# Shaping an antibody Fv against a Dyadobacter nucleotidyltransferase

The surface covered by this antibody Fv is formed mainly by two helical stretches and neighbouring loops of a Dyadobacter nucleotidyltransferase. It mixes hydrophobic side chains with charged and polar ones. Every structure here, and every gain, loss or tie, is a computational estimate rather than a measurement.

Target sequence, possibly a single domain: MNKLEMYKEAIVKLCRAHKVKSLYAFGSVLTDRFDADSDIDLIVDFTPMQVEDYADNYFDFKFSLQDIFKRPVDLLEEKAIKNPYFLQNINKQKQLVYGQ

Starting design: VH: EVKLQESGGGLVQPGGSLKLSCATSGFTFSRYSMYWVRQTPEKRLEWVAYIQFGGILIYYPDTVKGRFTISRDNAKNTLYLQMSRLKSEDTAMYYCARHDYNYGLDYWGQGTTVTVSS VL: DIVLTQSPSSLSASLGDTITITCHASQNIEGFLSWYQQKPGNIPKLLIYKASNLHTGVPSRFSGSGSGTGFTLTISSLQPEDIATYYCQQYLSWLATFGGGTKLEIK

Computed backbone of the complex, before any changes:
């Protein structure tokens, strides 16, 4: 809860700069179990871009988020999630961070 | 070997301007966020500017906001601090420092002295 | 802003003593606190990161502890080279704030 609010302005700037359409948080960051050893779990959907730009954009965004959160970030692209149980559980517990 | 070298300090009158530079080598500068930190004559350490490795995020404390501008040239491996409307309380040793999210400020330059005096 | 309050502001101790320096954060900073040593005439050097981890080359007589709002630097078996000012610094937020420093003198 407070991590997402604490860095909200920075996250918005990073999202705009990296062509993020939507960003959701899930997992422990939304719960009281979140602690100093917890990773940040995020799901991203990017606006369309050329294939050769995608990898640089993805990793620059991921590393920028790690720099501000001071911890590892698990950044999943929404379209790459194939496990229907995992997707269903995430959709029940996720919180919108940026976009729609 | 990680190296950071500040330059551009000096004596300036109140209301004046200075531009500090920090030349870096021994690491991939474009992958590190950077700070300017100053040490006052009373030996207090104060951050004065932050810039994210891609230049997207830039922050200042209220004490210098609107007067100081941090910038970077990743192609030249150089960090800058433009200081304007300098006040006597800006008198300090100015350090550039590399940010690492595990360590904090893990490498510091030698510093450059700024003295604001009539 | 997160304010760090160091205590004491100065202290004098004998060789071989064990001393303790504290740093209190105005907000929960989890474990994102580093300690720096600045010997006279030198630049600050990192000693401890993430509250309790020794940086490379730091003698084991230095130790750090704490989490949340209360943090401690302990120096055991004081040596002459430990004469310095010690600073805590938080990096939970990008607004890197420092404690006021603790000047250590050895009798």

Numbering runs sequentially along each chain. Binder residues carry VH (heavy chain) or VL (light chain); all others belong to the target.

At the start, VH Ile56 and VH Leu57 lie against the helix bearing Lys13 and Leu14. On the other helix, VH Phe53 covers Phe63 and Ser64, while VH Ser33, VH Tyr50 and VH His99 hydrogen-bond to Asp67. VH Tyr101 and VL Phe32 meet the loop at Lys70.

## Round 1: VH L57F and VL F32H

With VH L57F and VL F32H, the design ranks far worse than the start. VH Phe57, in CDR-H2, touches Ala10, Lys13 and Leu14 just as leucine does. VL His32 keeps its contact with Lys70 and adds a hydrogen bond to that residue's backbone, but VL Trp94 loses Tyr7. The rigid phenyl ring may fit the helix poorly, though the contacts do not explain so large a drop.

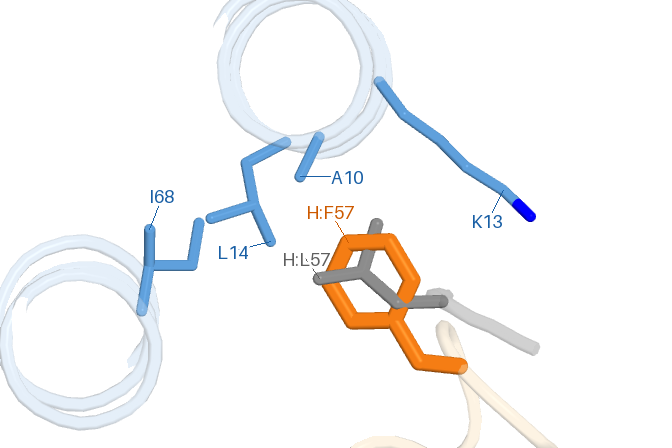
VH L57F beside target Ala10, Lys13, Leu14 and Ile68, with the old side chain gray, the new one orange and target residues blue. In every panel, a dashed line is a polar contact in that particular model; only those that persist from model to model count as bonds in the text.

## Round 2: VH F53Y and VL E30D

The pair VH F53Y and VL E30D is inferior by the score. VH Tyr53 still covers Phe63 and Ser64, adding hydrogen bonds to Ser64 and the Asp60 backbone. VL Asp30 preserves glutamate's salt bridges with Lys3 and Arg71. The loss has no obvious cause, although a buried hydroxyl gives up water, so its new bonds need not be a net gain.

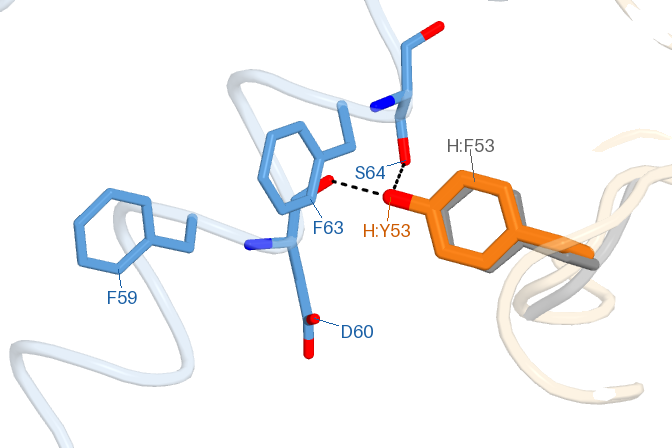
VH F53Y with target Phe59, Asp60, Phe63 and Ser64.

## Round 3: VH Y101Q and VL F32Q

Introducing VH Y101Q and VL F32Q gives what is expected to be a weaker binder. In CDR-H3, VH Tyr101 spans Gln66, Lys70 and Arg71, whereas glutamine reaches only Lys70. VL Gln32 merely grazes that lysine. Lysine and arginine have long hydrocarbon stems, which probably favor broader, less polar partners.

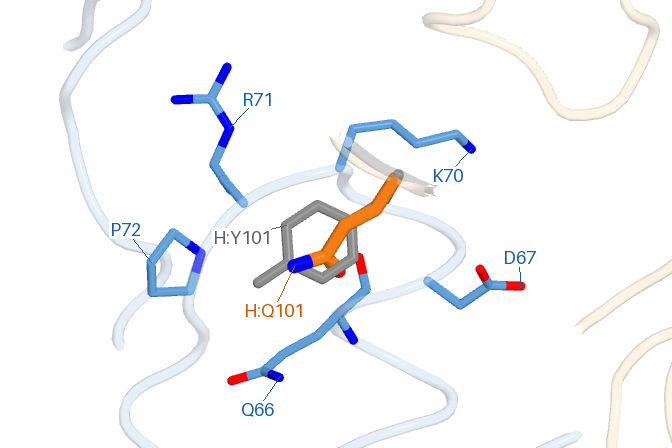
VH Y101Q with target Gln66, Asp67, Lys70, Arg71 and Pro72.

## Round 4: VH F53V and VH Y101F

The design carrying VH F53V/Y101F is less likely to bind, by the model. Valine leaves Phe63 and only brushes Ser64, although VH Arg31 now meets Phe63. VH Phe101 retains Lys70 and Arg71 but loses Gln66. Both side chains cover less surface, and either could be responsible.

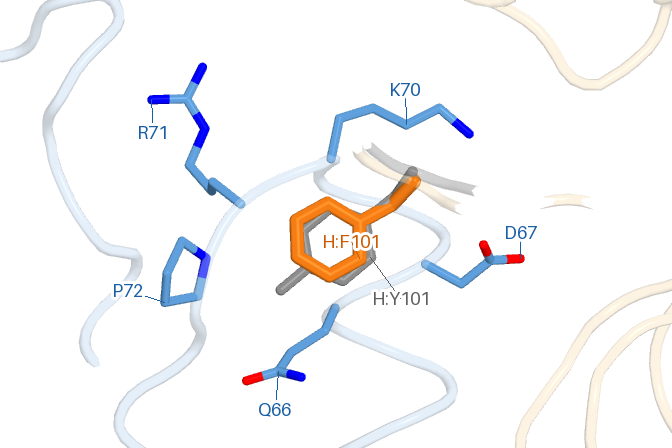
VH Y101F with target Gln66, Asp67, Lys70, Arg71 and Pro72.

## Round 5: VH Y101W and VL F32L

Combining VH Y101W with VL F32L yields a design that ranks better. Tryptophan keeps the tyrosine's partners and extends to Asp67 and Pro72, while VL Leu32 stays against Lys70. The broad indole plausibly suits this junction of helix and loop, though its effect is not separated from the leucine's. Both mutations enter the best design so far.

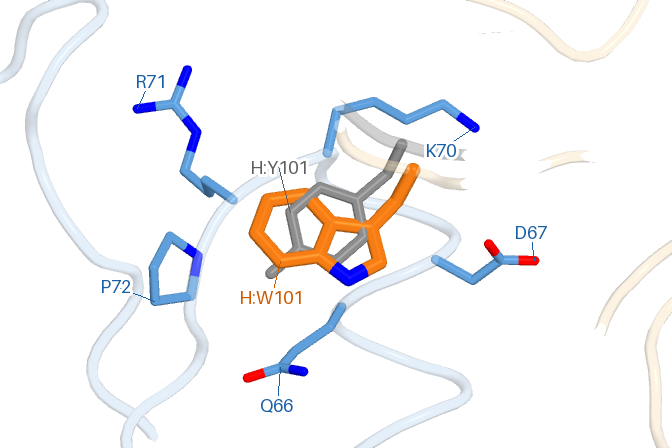
VH Y101W with target Gln66, Asp67, Lys70, Arg71 and Pro72.

## Round 6: VL G31A

VL G31A leaves the ranking about level. Neither glycine nor alanine at this CDR-L1 position makes a lasting contact with the target, so the added methyl group seems to matter little. Glycine stays.

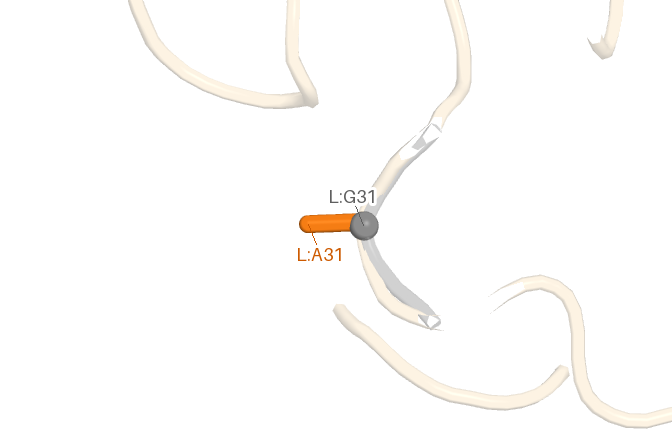
VL G31A, with no target residue near enough to draw.

## Round 7: VL E30W and VL L95S

VL E30W/L95S is superior by the score, and both mutations are carried forward. VL position 30 gives up salt bridges with Lys3 and Arg71 to lie against Phe34 and Asp35 in a target loop. Exposed salt bridges compete with water, so burying an aromatic face may be worth more.

VH Phe53 also gains contact with Asp67, and VH His99 with Lys70. VL position 95 has no persistent target contact before or after, but an indirect contribution remains possible.

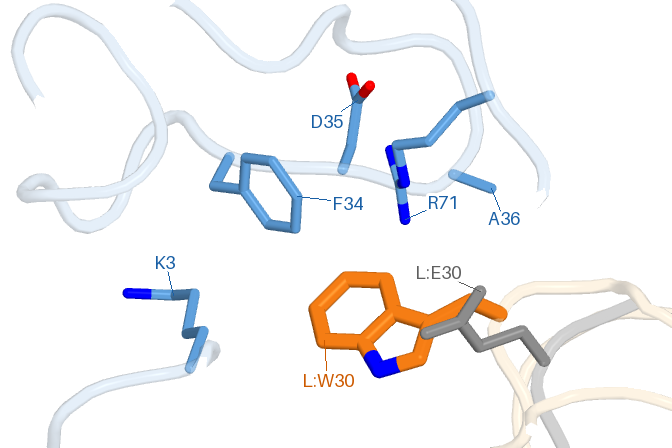
VL E30W with target Lys3, Phe34, Asp35, Ala36 and Arg71.

## Round 8: VH Q52Y and VL L32F

By the model, VH Q52Y with VL L32F is far less likely to bind. Beforehand, VH Gln52 hydrogen-bonds to Ser64 and VL Leu32 rests on Lys70; afterwards, the complex cannot be placed reliably enough to read contacts. The starting design accommodates VL Phe32, which makes crowding by the tyrosine the likelier, though unproven, cause.

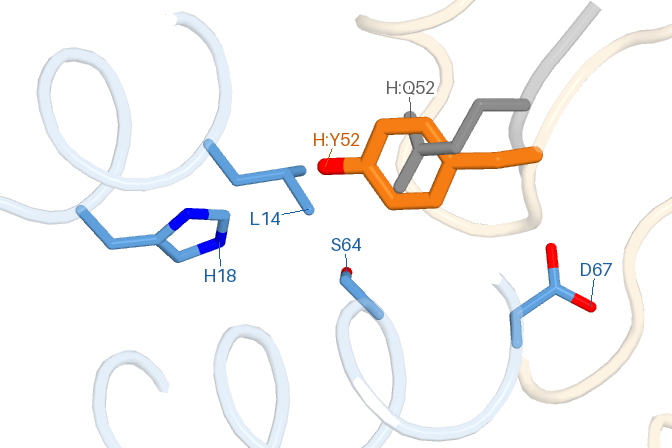
VH Q52Y with target Leu14, His18, Ser64 and Asp67.

## Round 9: VH L57F and VL W30M

A much weaker binder is expected from VH L57F with VL W30M. Methionine abandons Phe34 and Asp35 and only skims Ala36 and Arg71. VH Phe57 adds Ile68 to the leucine's partners, but other contacts shift: VH Ile56 loses Ala17, VH Phe53 loses Asp67 and VH His99 loses Lys70. New contacts from VL Trp94 to Asp67 and Ile68 apparently do not compensate.

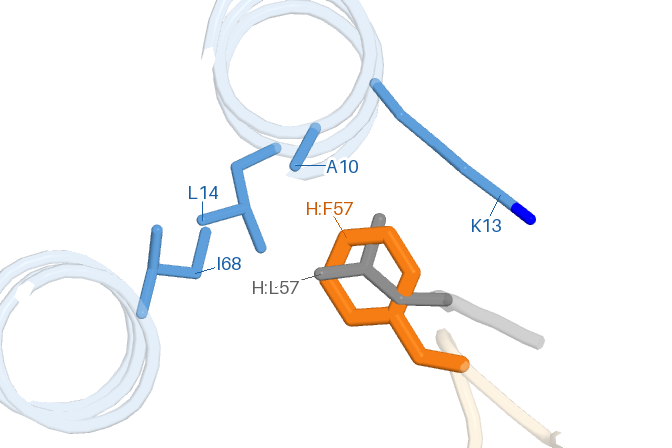
VH L57F with target Ala10, Lys13, Leu14 and Ile68.

## Round 10: VH F53D and VH I56L

VH F53D/I56L ranks far below the best design so far. VH Leu56 keeps isoleucine's contacts with Lys13, Leu14 and Ala17. VH Asp53, however, loses Phe63 and Asp67 and scarcely reaches Ser64. It is the more probable culprit, since it removes a ring and puts negative charge near the acidic Asp60 and Asp67.

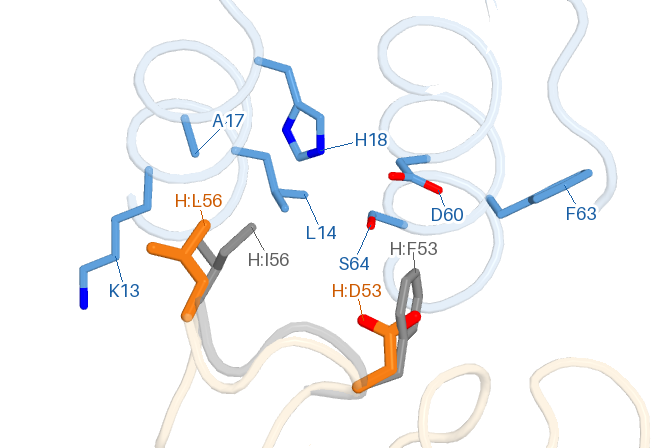
VH F53D/I56L with target Lys13, Leu14, Ala17, His18, Asp60, Phe63 and Ser64.

## Round 11: VH L57F and VH H99Y

By the score, VH L57F/H99Y is far inferior. VH Phe57 keeps the leucine's partners, and VH Tyr99 hydrogen-bonds to Lys70 where histidine rested against it. Meanwhile, VH Tyr50 and VH Phe53 lose Asp67, and VH Ile56 loses Ala17.

Every design with VH L57F has fallen sharply, each also gaining a backbone hydrogen bond from VH Ile56 to Lys13. This suggests the ring repositions CDR-H2 unfavorably, although the mutation is never tested alone.

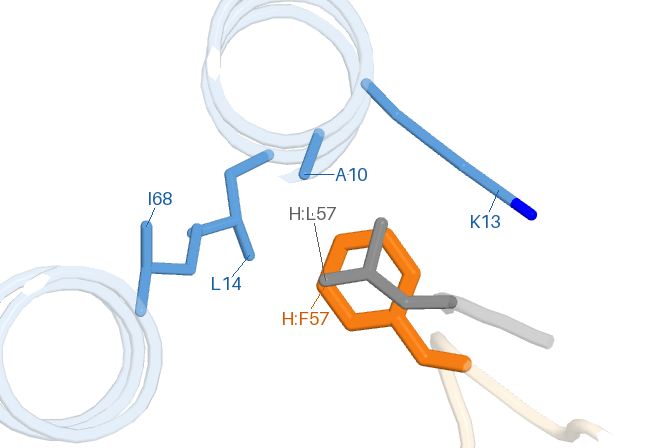
VH L57F with target Ala10, Lys13, Leu14 and Ile68.

## Round 12: VL S93A

With VL S93A, the design is about as likely to bind as before, by the model. Serine and alanine at this CDR-L3 position both only graze Met6, Tyr7 and Lys70, so the hydroxyl appears dispensable. The mutation is not adopted.

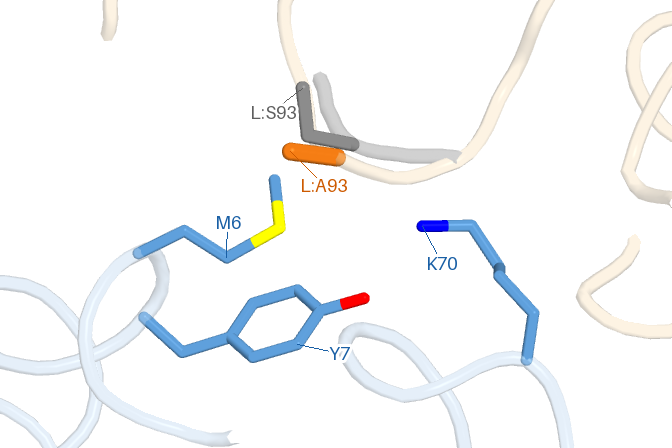
VL S93A with target Met6, Tyr7 and Lys70.

## Round 13: VH G54Q

VH G54Q is expected to make a stronger binder and joins the best design so far. Glycine has no stable contact here, whereas glutamine reaches from CDR-H2 to hydrogen-bond with His18. VH Gln52 loses its bond to Ser64, yet the exchange is favorable. This gain belongs to a single mutation, probably because its flexible amide engages a previously unused polar partner.

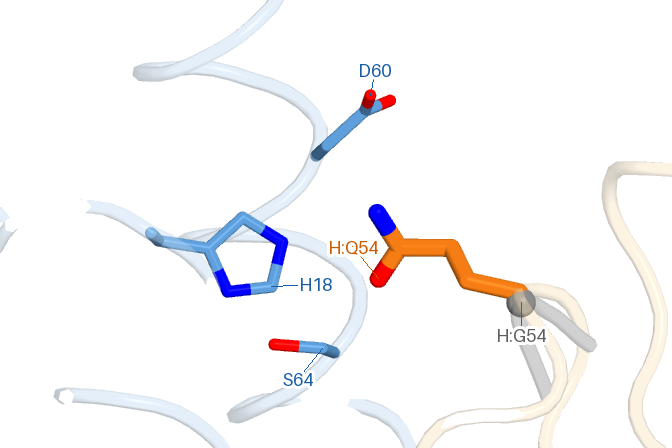
VH G54Q with target His18, Asp60 and Ser64.

## Round 14: VL L32M and VL L92I

The score is essentially unchanged by VL L32M/L92I, and neither is kept. Methionine rests on Lys70 as leucine does. VL Ile92 preserves contact with Met6 and the backbone hydrogen bond to Tyr7. A new salt bridge between VH Arg31 and Asp60 brings no evident benefit.

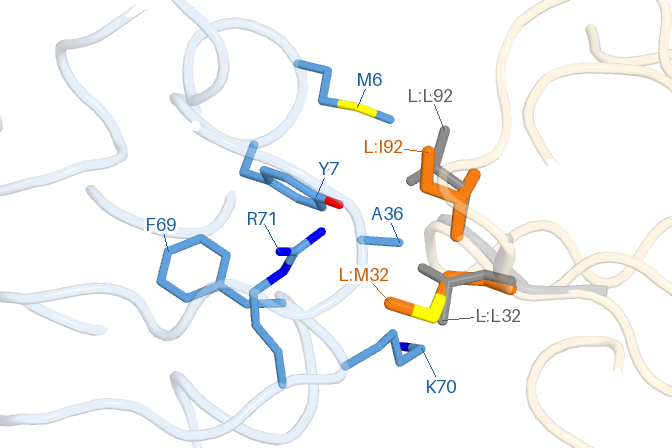
VL L32M/L92I with target Met6, Tyr7, Ala36, Phe69, Lys70 and Arg71.

## Round 15: VH S33H

On its own, VH S33H ranks worse. In CDR-H1, serine's hydrogen bond to Asp67 gives way to histidine pressing against Phe63 and Asp67, and VH His99 loses Lys70. VH Arg31 and VH Phe53 gain contacts with Asp60, and VH Gln52 regains Ser64, without rescuing the design. A small donor seems to suit the Asp67 carboxylate better than a ring.

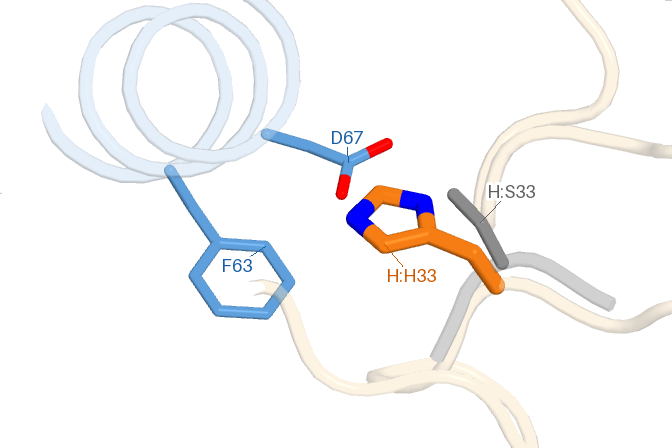
VH S33H with target Phe63 and Asp67.

## Round 16: VL L32E and VL L92N

VL L32E/L92N is expected to bind about as strongly as the best design so far, which stands. Glutamate stays against Lys70 and adds salt bridges with Lys3 and Arg71, while VL Trp30 gains Lys3 and Ala36. VL Asn92 loses Met6 but keeps the Tyr7 hydrogen bond, which uses its backbone. Gains and losses may cancel, or each may be small.

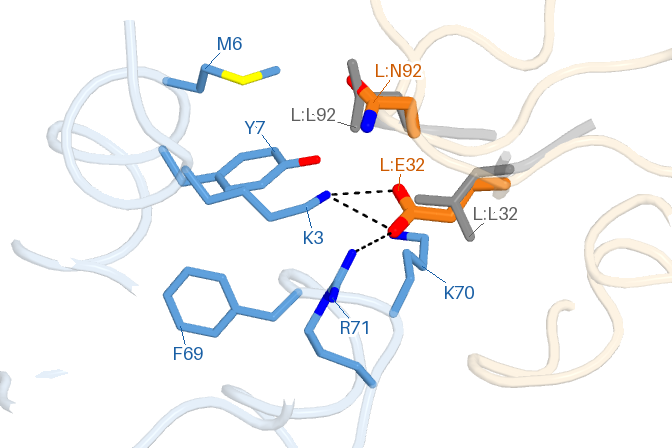
VL L32E/L92N with target Lys3, Met6, Tyr7, Phe69, Lys70 and Arg71.

## The best design overall

The design from round 13, carrying VH G54Q/Y101W and VL E30W/F32L/L95S, ranks far better than the start and has a confidently predicted interface.

Final design: VH: EVKLQESGGGLVQPGGSLKLSCATSGFTFSRYSMYWVRQTPEKRLEWVAYIQFQGILIYYPDTVKGRFTISRDNAKNTLYLQMSRLKSEDTAMYYCARHDWNYGLDYWGQGTTVTVSS VL: DIVLTQSPSSLSASLGDTITITCHASQNIWGLLSWYQQKPGNIPKLLIYKASNLHTGVPSRFSGSGSGTGFTLTISSLQPEDIATYYCQQYLSWSATFGGGTKLEIK

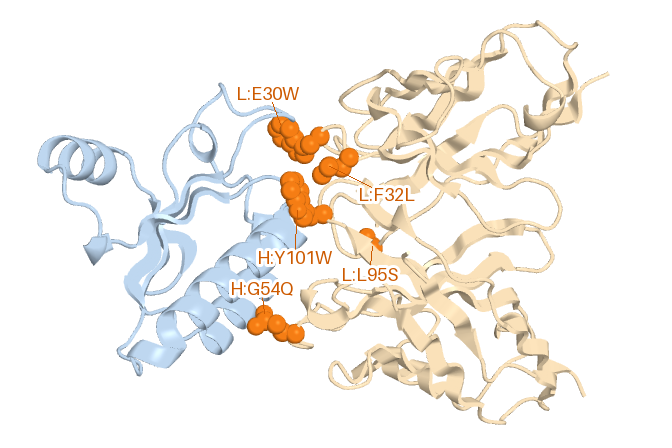
The whole final complex, with the target pale blue, the binder pale orange and side chains that differ from the start as orange spheres.

## What this target wants from a binder

The predictions favor broad aromatic cover: tryptophan at VH 101 across Gln66, Asp67 and Lys70 to Pro72, tryptophan at VL 30 against Phe34 and Asp35, and phenylalanine at VH 53 over Phe63 and Ser64. Aliphatic VH Ile56 and VH Leu57 suit the helix around Leu14. These preferences are inferred from paired mutations.

Evidence from single mutations supports glutamine at VH 54 for His18 and serine at VH 33, which shares Asp67 with VH Tyr50. VL positions 31, 32, 92 and 93 appear more tolerant.

The predictions argue against histidine at VH 33 and, less directly, phenylalanine at VH 57, tyrosine at VH 52 or 99, small or acidic residues at VH 53, and shrinking either introduced tryptophan. Extra hydrogen bonds and salt bridges do not reliably improve predicted binding, so judge each alongside the contacts it displaces.